# Designing an antibody Fv against a YwqK family antitoxin

The target is a toxin-antitoxin system YwqK family antitoxin from Burkholderiales, possibly a single domain of it: MNGKRHREDGPAVEWADGKNKEWYLNGKRHREDGPAVEWSDGTKSWYLNGQLHREDGPAIEGADGSKSWYLNGKLHCEDGPAIECADGTKVWYLNGQELF

The starting Fv, with heavy chain (HC) and light chain (LC) each numbered sequentially: VH: DVQLQESGPSLVKPSQTLSLTCSVTGDSITSDAWSWIRKFPGNRLEYMGYVASDGDTEYNPSLKSRISITRDTSKNQYYLDLNSVTTEDTATYYCANGTLDYWGQGTLVTVSA VL: DIVLTQSPATLSVTPGNSVSLSCRASQSLFGYLHWYQQKSHESPRLLIKYADTLESGIPSRFRGRGRGTRFRLSINSVETEDFGMYFCQQDLNQPYTFGGGTKLEIK

In silico complex, binder last:
Amino acid sequence: MNGKRHREDGPAVEWADGKNKEWYLNGKRHREDGPAVEWSDGTKSWYLNGQLHREDGPAIEGADGSKSWYLNGKLHCEDGPAIECADGTKVWYLNGQELF
Amino acid sequence: DVQLQESGPSLVKPSQTLSLTCSVTGDSITSDAWSWIRKFPGNRLEYMGYVASDGDTEYNPSLKSRISITRDTSKNQYYLDLNSVTTEDTATYYCANGTLDYWGQGTLVTVSA
Amino acid sequence: DIVLTQSPATLSVTPGNSVSLSCRASQSLFGYLHWYQQKSHESPRLLIKYADTLESGIPSRFRGRGRGTRFRLSINSVETEDFGMYFCQQDLNQPYTFGGGTKLEIK
């Protein structure tokens, strides 16, 4: 795990058993064309420039079906809940502030 | 292997700027992001911020108006400036890489009149 | 900010016994939770990354578990070298935050 954290065309860090894969640019989690972290259980997280961020869907997709929406590192979803838990619980946020 | 070493004054007066240097050996500072963390009396740790390989910075919002993290790639060093300090800024200051798996030894800075 | 709450604040143990330390997060971290040890006069040392993965060189008596908001660090058969502070830390989202720590001390 110890080394340079800068790579544009594949994981910059892979765990020894292939358990997780991470993409980095300039020492920060970053990937424009997919999740910047992929867990072996199917959990995925989108980061741009070290911040959780995804405009066209949840920035975190949990293997259990949970989902979380982030823009620029803050929970945010204008057209629905920003958090959907696996048990169906939903929480609304705009720009990092919980609603309701 | 990567090694980090903090240096700077151990005593700073209130209202002054706390300035520290982290010297990095065993790797180029352009190949990672580099962080500052501090530990207050009472063992509370606070992540202060980082400077990325491209020079971008990210700061803890609690410090954003007072903190500056810069670097000099020719010296393989990066720096912390914390403005307008008070006695509440007394802490041990650590430099570390971006994923926090390499840490310096820490340097105690006391803010006192 | 994501708040990490560690309990207990202090844990007294006789060497040879096993212990479990707790870290609870204010929101799901999934597995983005790491454990550090800090002994007197030393810098923090990474023990466990991503909730359950032992860092190279760390004794197998250390074990991490958890996902979501509840995480535990277990130490089987505590040795005298294990006394010190233990911190959890999250890097799911900025700013990165640490728990308040658990002091492991000799009983």

Every structure and binding outcome here comes from prediction rather than measurement.

1. With T to P at HC position 99 and Y to N at LC position 50, affinity will probably stay put. In CDR-H3, P99 rests against target R5, where T99 lay against target Y24. In CDR-L2, the shorter N50 still meets target W39 but loses the tyrosine's hydrogen bonds to target E22 and R29. Those bonds may be dispensable, or the proline may compensate. The starting design stays.

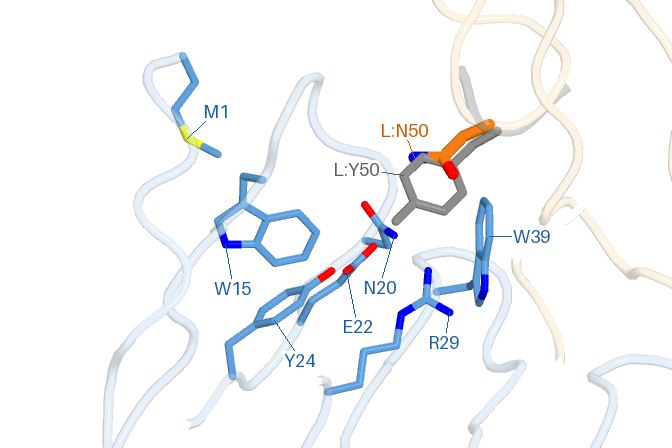
Y to N at LC position 50 near target E22, R29 and W39, with the old side chain gray, the new one orange and target residues blue. Throughout, dashed lines are the polar contacts of just the one model drawn; some don't hold up in repeat predictions, and the text doesn't count them.

2. The candidate with D to H at HC position 54 and D to Y at LC position 91 should bind less avidly than the best design so far. HC H54 keeps the hydrogen bond to target N26. LC Y91 keeps the backbone bond to target R29 and adds a bond to target Y24, but cannot form the aspartate's salt bridge with R29. That loss is a plausible cause, although the links from HC D56 to target K28 and LC Q27 to target Y70 also disappear.

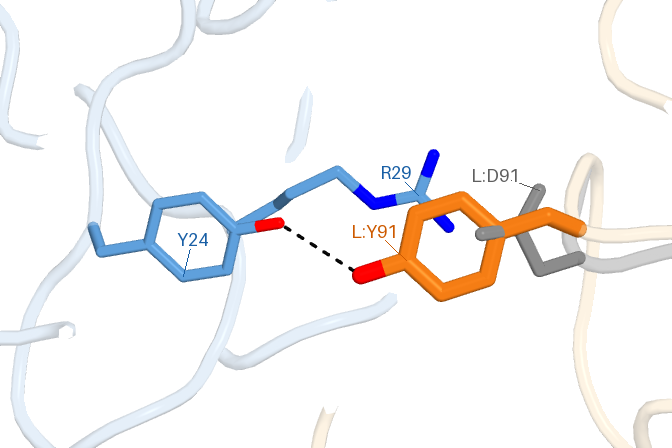
D to Y at LC position 91, with target Y24 and R29.

3. With D to E at HC position 32 and Y to L at LC position 50, binding is presumably reduced. HC position 32 only grazes the target either way. LC L50 lies against target W15 and W39 but has no hydroxyl for target E22 and R29, and LC Y32 loses its hydrogen bond to W39. Since candidate 1 tolerates losing the same hydroxyl, that alone is an incomplete explanation.

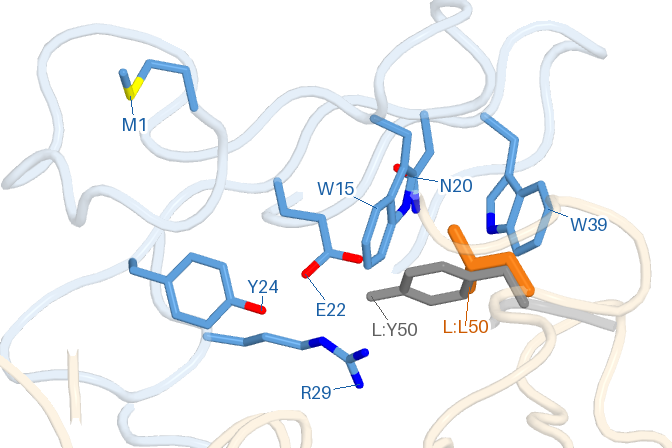
Y to L at LC position 50, with target W15, E22, R29 and W39.

4. The predicted effect of A to D at HC position 33 and Y to L at HC position 50 is a reduction in binding. Originally, HC A33 sits against target G27 and HC Y50 against target K28. The mutant cannot be placed reliably, so its contacts are unknown. A carboxylate may be hard to accommodate where a methyl group meets a glycine, but either mutation could be responsible.

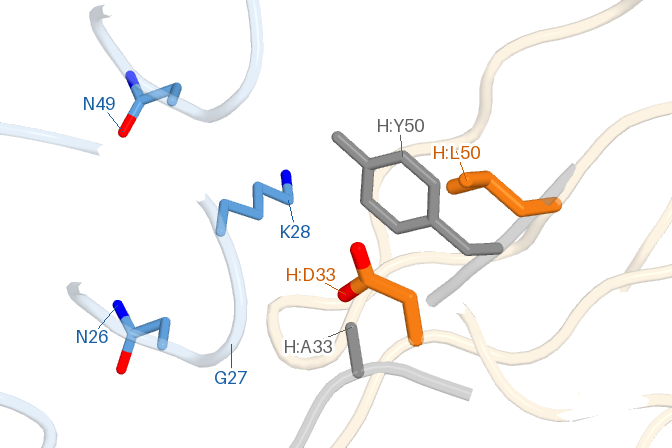
A to D at HC position 33 and Y to L at HC position 50, with target G27 and K28.

5. With F to V at LC position 30 and Y to W at LC position 32, the binder is expected to bind less tightly. In CDR-L1, the small V30 touches target T43 and gives up the phenyl ring's contact with target I60. W32 still covers target V37 and W39 but loses contact with R29 and the hydrogen bonds to W39 and S45. This stretch of the target's strands may prefer a larger residue at LC position 30, a less bulky one at 32, or both.

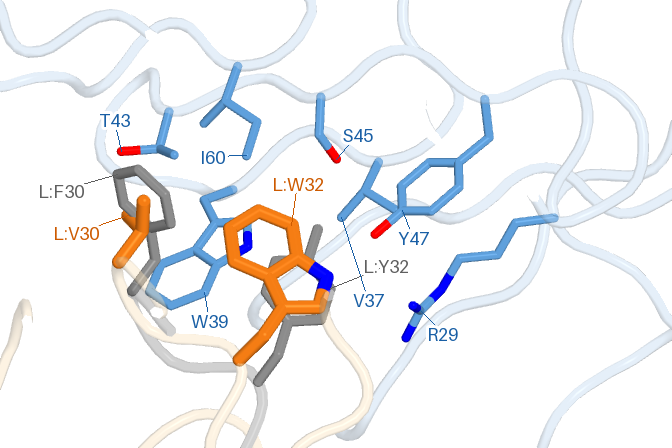
F to V at LC position 30 and Y to W at LC position 32, with target V37, W39, T43, S45 and I60.

6. Combining T to F at HC position 99 with L to D at LC position 92 gives a candidate predicted to fall far below the best design so far. No dependable model of the complex emerges. LC L92, in CDR-L3, normally nestles against target L52 and I60 while its backbone bonds to Y47. A charge would suit that hydrophobic patch poorly, and phenylalanine may also crowd the place of HC T99 beside target Y24.

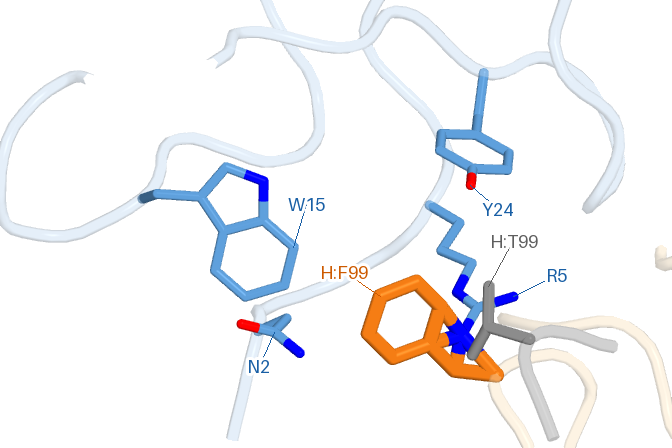
T to F at HC position 99, with target R5, W15 and Y24.

7. After E to Q at HC position 58 and D to I at LC position 52, affinity will probably be unchanged. HC position 58 just brushes target Q51 in both forms. LC I52 replaces a salt bridge to target K19 with nonpolar contact, while HC D54 picks up a salt bridge with target K28. The K19 charge pair therefore looks replaceable. The starting design is kept.

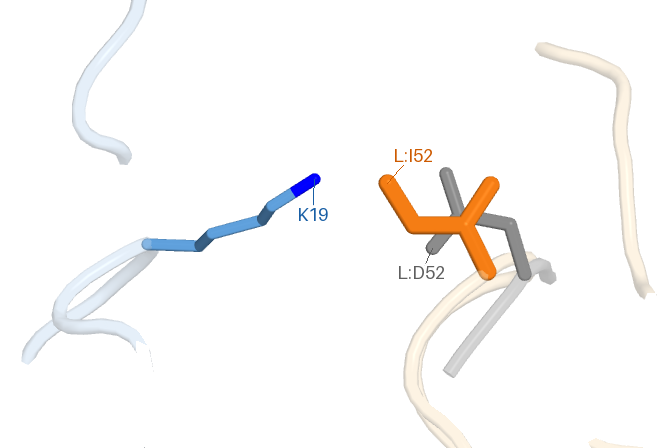
D to I at LC position 52, with target K19.

8. The mutant with A to E at HC position 52 and F to M at LC position 30 should bind far less avidly. Its placement is too uncertain to read contacts from. HC A52 sits directly against target K28, so glutamate may lack room despite its complementary charge. Methionine also removes the rigid LC ring that meets target I60, and the two effects cannot be separated.

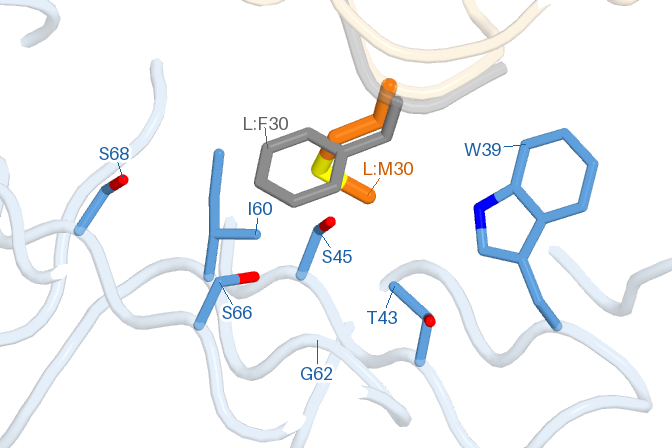
F to M at LC position 30, with target T43, I60 and S66.

9. With F to L at LC position 30 and L to Y at LC position 92, binding is presumably much reduced. Both original side chains touch target I60, so this candidate reshapes the same hydrophobic patch from two sides. Again the model settles on no trustworthy arrangement. Tyrosine may be too large for the leucine's place beside target L52, or the ring at LC position 30 may be missed.

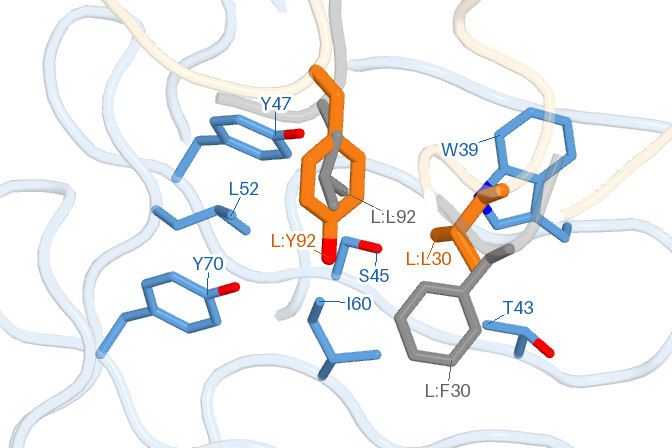
F to L at LC position 30 and L to Y at LC position 92, with target Y47, L52 and I60.

10. The computed effect of Y to I at HC position 102 and D to Y at LC position 52 is neutral. HC position 102 makes no lasting contact with either side chain. LC Y52 lies along target K19 in place of the salt bridge, and HC E58 gains a hydrogen bond to target Q51. As in candidate 7, contact with the lysine seems able to stand in for charge pairing. Neither mutation is retained.

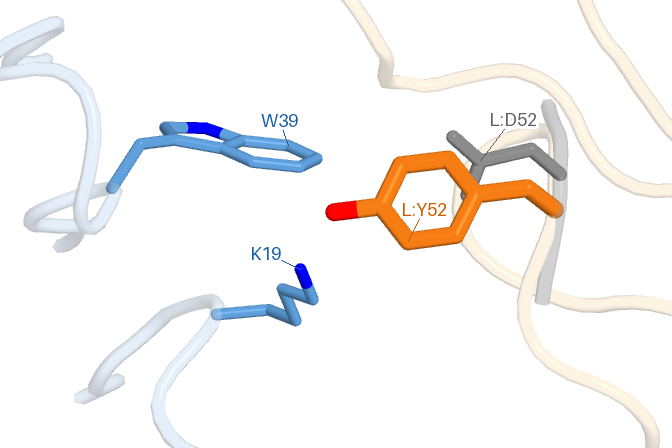
D to Y at LC position 52, with target K19 and W39.

11. With Y to T at HC position 50 and E to D at HC position 58, the binder is expected to bind more tightly. In CDR-H2, T50 gives up the tyrosine's contact with target K28, while D58 forms a salt bridge with that lysine, where E58 only skimmed target Q51. Removing the ring may let the shorter acid pair with K28. LC F30 also gains contact with target T43, and LC Y50 with target K19. Both mutations carry forward into the new best design so far.

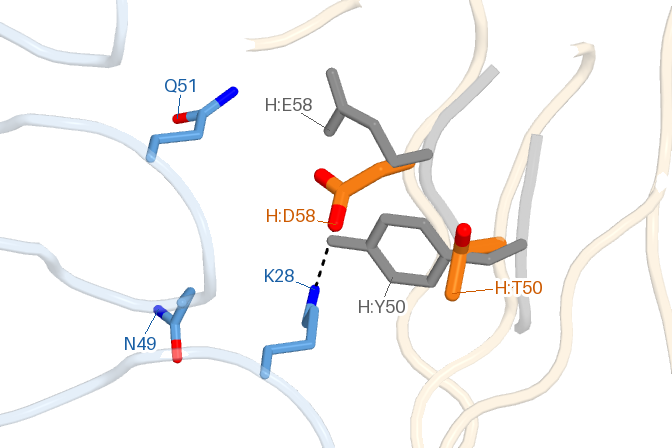
Y to T at HC position 50 and E to D at HC position 58, with target K28 and Q51.

12. Pairing D to E at HC position 32 with S to T at HC position 53 is predicted to underperform the best design so far. HC E32 loses a faint contact with target N26 and G27. HC T53 stays against N26 and keeps the backbone-to-backbone bond, though its other hydrogen bond to that residue shifts. These small changes do not clearly explain the result. HC E32 also appears in candidate 3, which makes it suspect, but it is never tested alone.

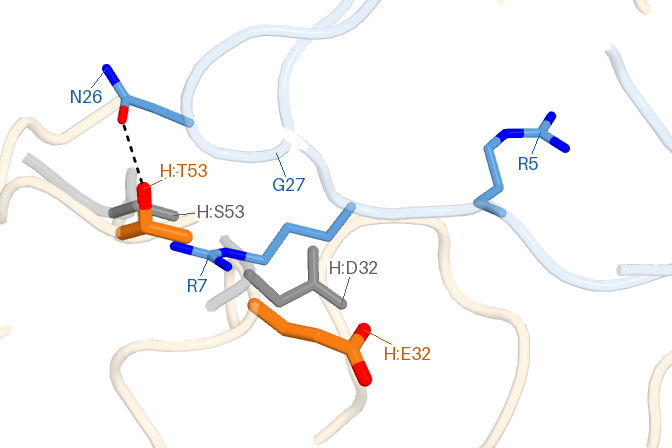
D to E at HC position 32 and S to T at HC position 53, with target N26 and G27.

13. Given F to W at LC position 30 and Y to F at LC position 32, affinity will probably hold steady. LC W30 keeps contact with target T43 and I60 and adds a hydrogen bond to S66. LC F32 still fits against target R29, V37 and W39 but, without a hydroxyl, loses the bonds to W39 and S45. A gain at one ring may offset a loss at the other. Candidate 11 remains the best design so far.

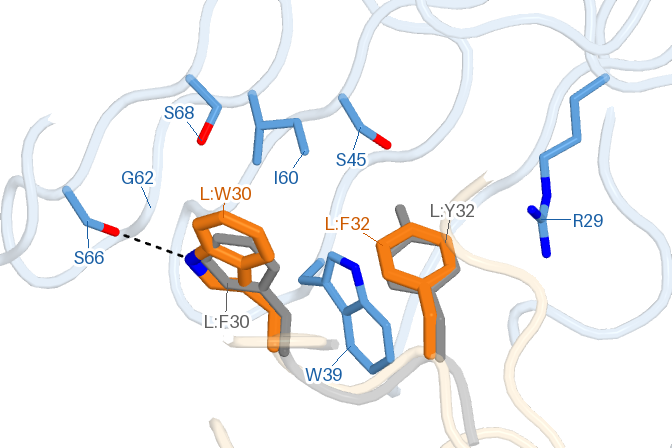
F to W at LC position 30 and Y to F at LC position 32, with target W39, S45, I60 and S66.

14. The mutant with D to E at LC position 91 and L to M at LC position 92 should bind much less avidly. Both mutations look conservative, yet no credible bound structure results. The original residues make backbone hydrogen bonds to target R29 and Y47 while their side chains engage R29, L52 and I60. Such a close fit may depend on side-chain length and branching as well as charge and hydrophobicity.

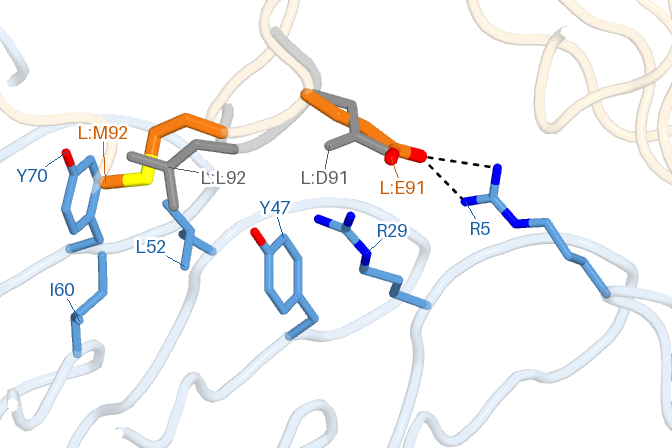
D to E at LC position 91 and L to M at LC position 92, with target R29, Y47, L52 and I60.

15. With T to A at HC position 99 and D to L at LC position 91, binding is presumably weakened. HC A99 meets target R5 instead of Y24. LC L91 retains the backbone bond to target R29 but loses the salt bridge, and other contacts go too, including that of HC D58 with target K28. Candidate 1 tolerates a similar shift at HC position 99, so the missing acid is the likelier cause.

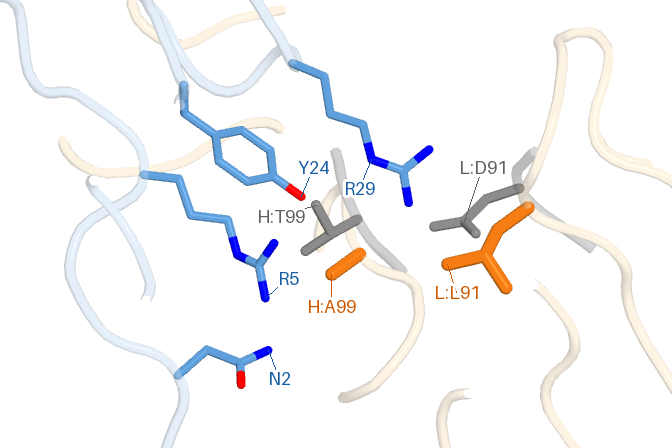
T to A at HC position 99 and D to L at LC position 91, with target R5, Y24 and R29.

16. The modelled effect of D to G at HC position 58 and L to V at LC position 33 is a reduction in binding. Glycine removes the salt bridge with target K28, and LC Y50 loses contact with target K19. LC position 33 stays clear of the target in both forms. This supports a role for HC D58, although valine could act indirectly by altering CDR-L1.

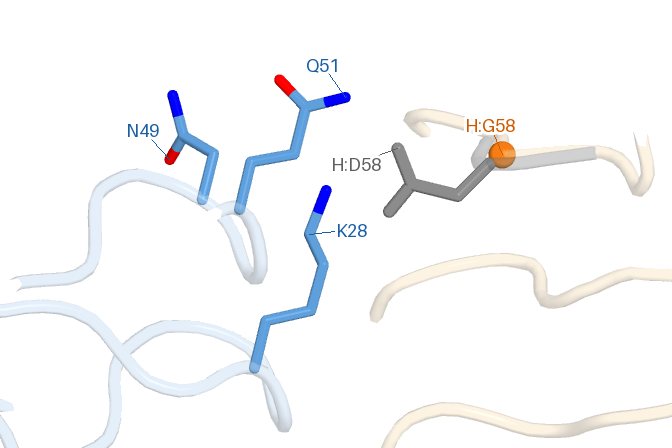
D to G at HC position 58, with target K28 and Q51.

17. With D to F at HC position 56 and N to L at LC position 93, the binder is expected to bind less tightly. HC F56 hardly reaches target K28, with which the aspartate formed a salt bridge. LC L93 keeps contact with target L52 and adds Y70, but loses the hydrogen bond to the G73 backbone. LC Q27 also loses its bond to target Y70. The added hydrophobic surface apparently fails to repay these polar losses.

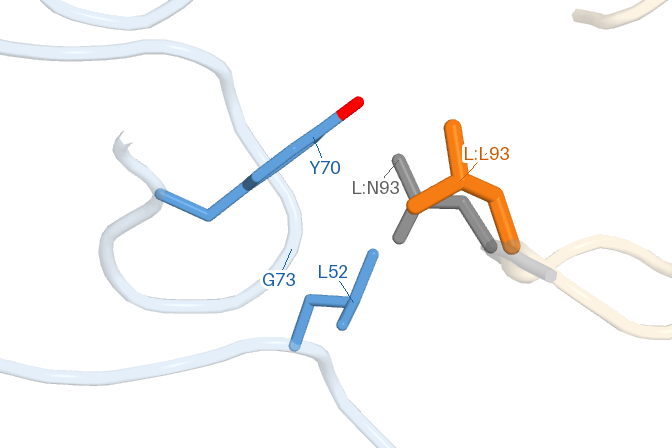
N to L at LC position 93, with target L52, Y70 and G73.

18. Combining A to G at HC position 52 with F to Y at LC position 30 is predicted to outperform the best design so far. LC Y30 keeps the ring against target T43 and I60, extends to G62 and hydrogen-bonds to S66. HC G52 has only slight contact with target K28, but HC D56 gains a backbone bond to that lysine and HC S53 a further bond to target N26. Glycine may let CDR-H2 settle closer, though neither mutation can take sole credit. Both are kept.

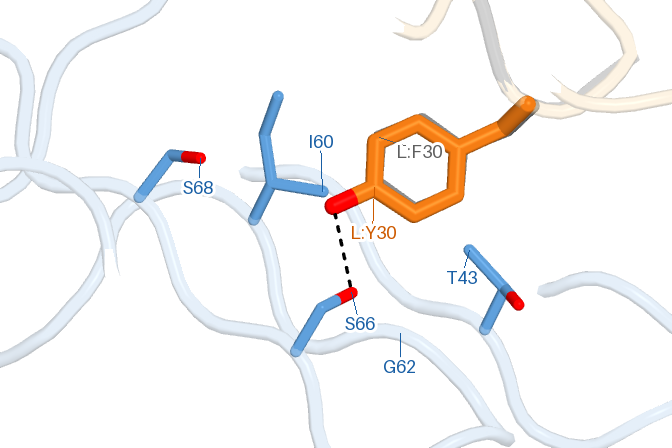
F to Y at LC position 30, with target T43, I60, G62 and S66.

Candidate 18 is the best design overall. It is predicted to bind far better than the starting design, with moderate confidence in the modelled interface. It carries Y to T at HC position 50, A to G at HC position 52, E to D at HC position 58 and F to Y at LC position 30.

Its sequence is: VH: DVQLQESGPSLVKPSQTLSLTCSVTGDSITSDAWSWIRKFPGNRLEYMGTVGSDGDTDYNPSLKSRISITRDTSKNQYYLDLNSVTTEDTATYYCANGTLDYWGQGTLVTVSA VL: DIVLTQSPATLSVTPGNSVSLSCRASQSLYGYLHWYQQKSHESPRLLIKYADTLESGIPSRFRGRGRGTRFRLSINSVETEDFGMYFCQQDLNQPYTFGGGTKLEIK

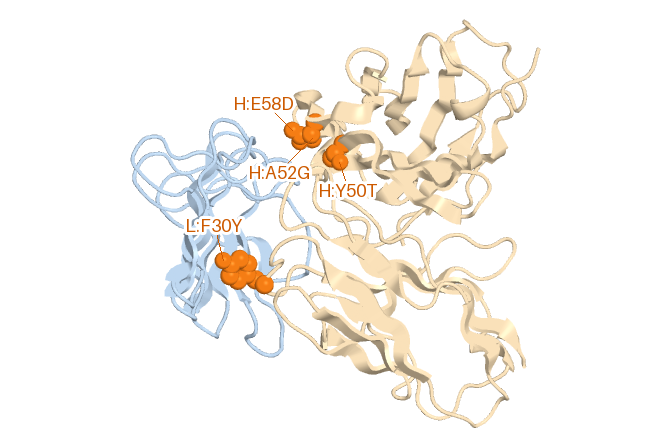
The final complex, with the target pale blue, the binder pale orange and side chains that differ from the start shown as orange spheres.

The predictions favor short acids facing the target's basic loop: HC D56 and D58 for target K28, and LC D91 for target R29. Around these, they favor small residues at HC positions 33, 50 and 52, with HC S53 hydrogen-bonding to target N26.

On the target's strands, they favor aromatic rings that can also hydrogen-bond: LC Y30 over target I60 and S66, and LC Y32 against target W39 and S45. LC L92 suits the patch formed by target L52 and I60, with LC N93 bonding to the target backbone nearby. LC position 52 appears more tolerant.

Because mutations are tested in pairs, the warnings are inferences. The predictions argue against replacing LC D91 or L92 even conservatively, removing the ring at LC position 30, stripping the acids around target K28, or introducing larger charged side chains at HC positions 33 and 52.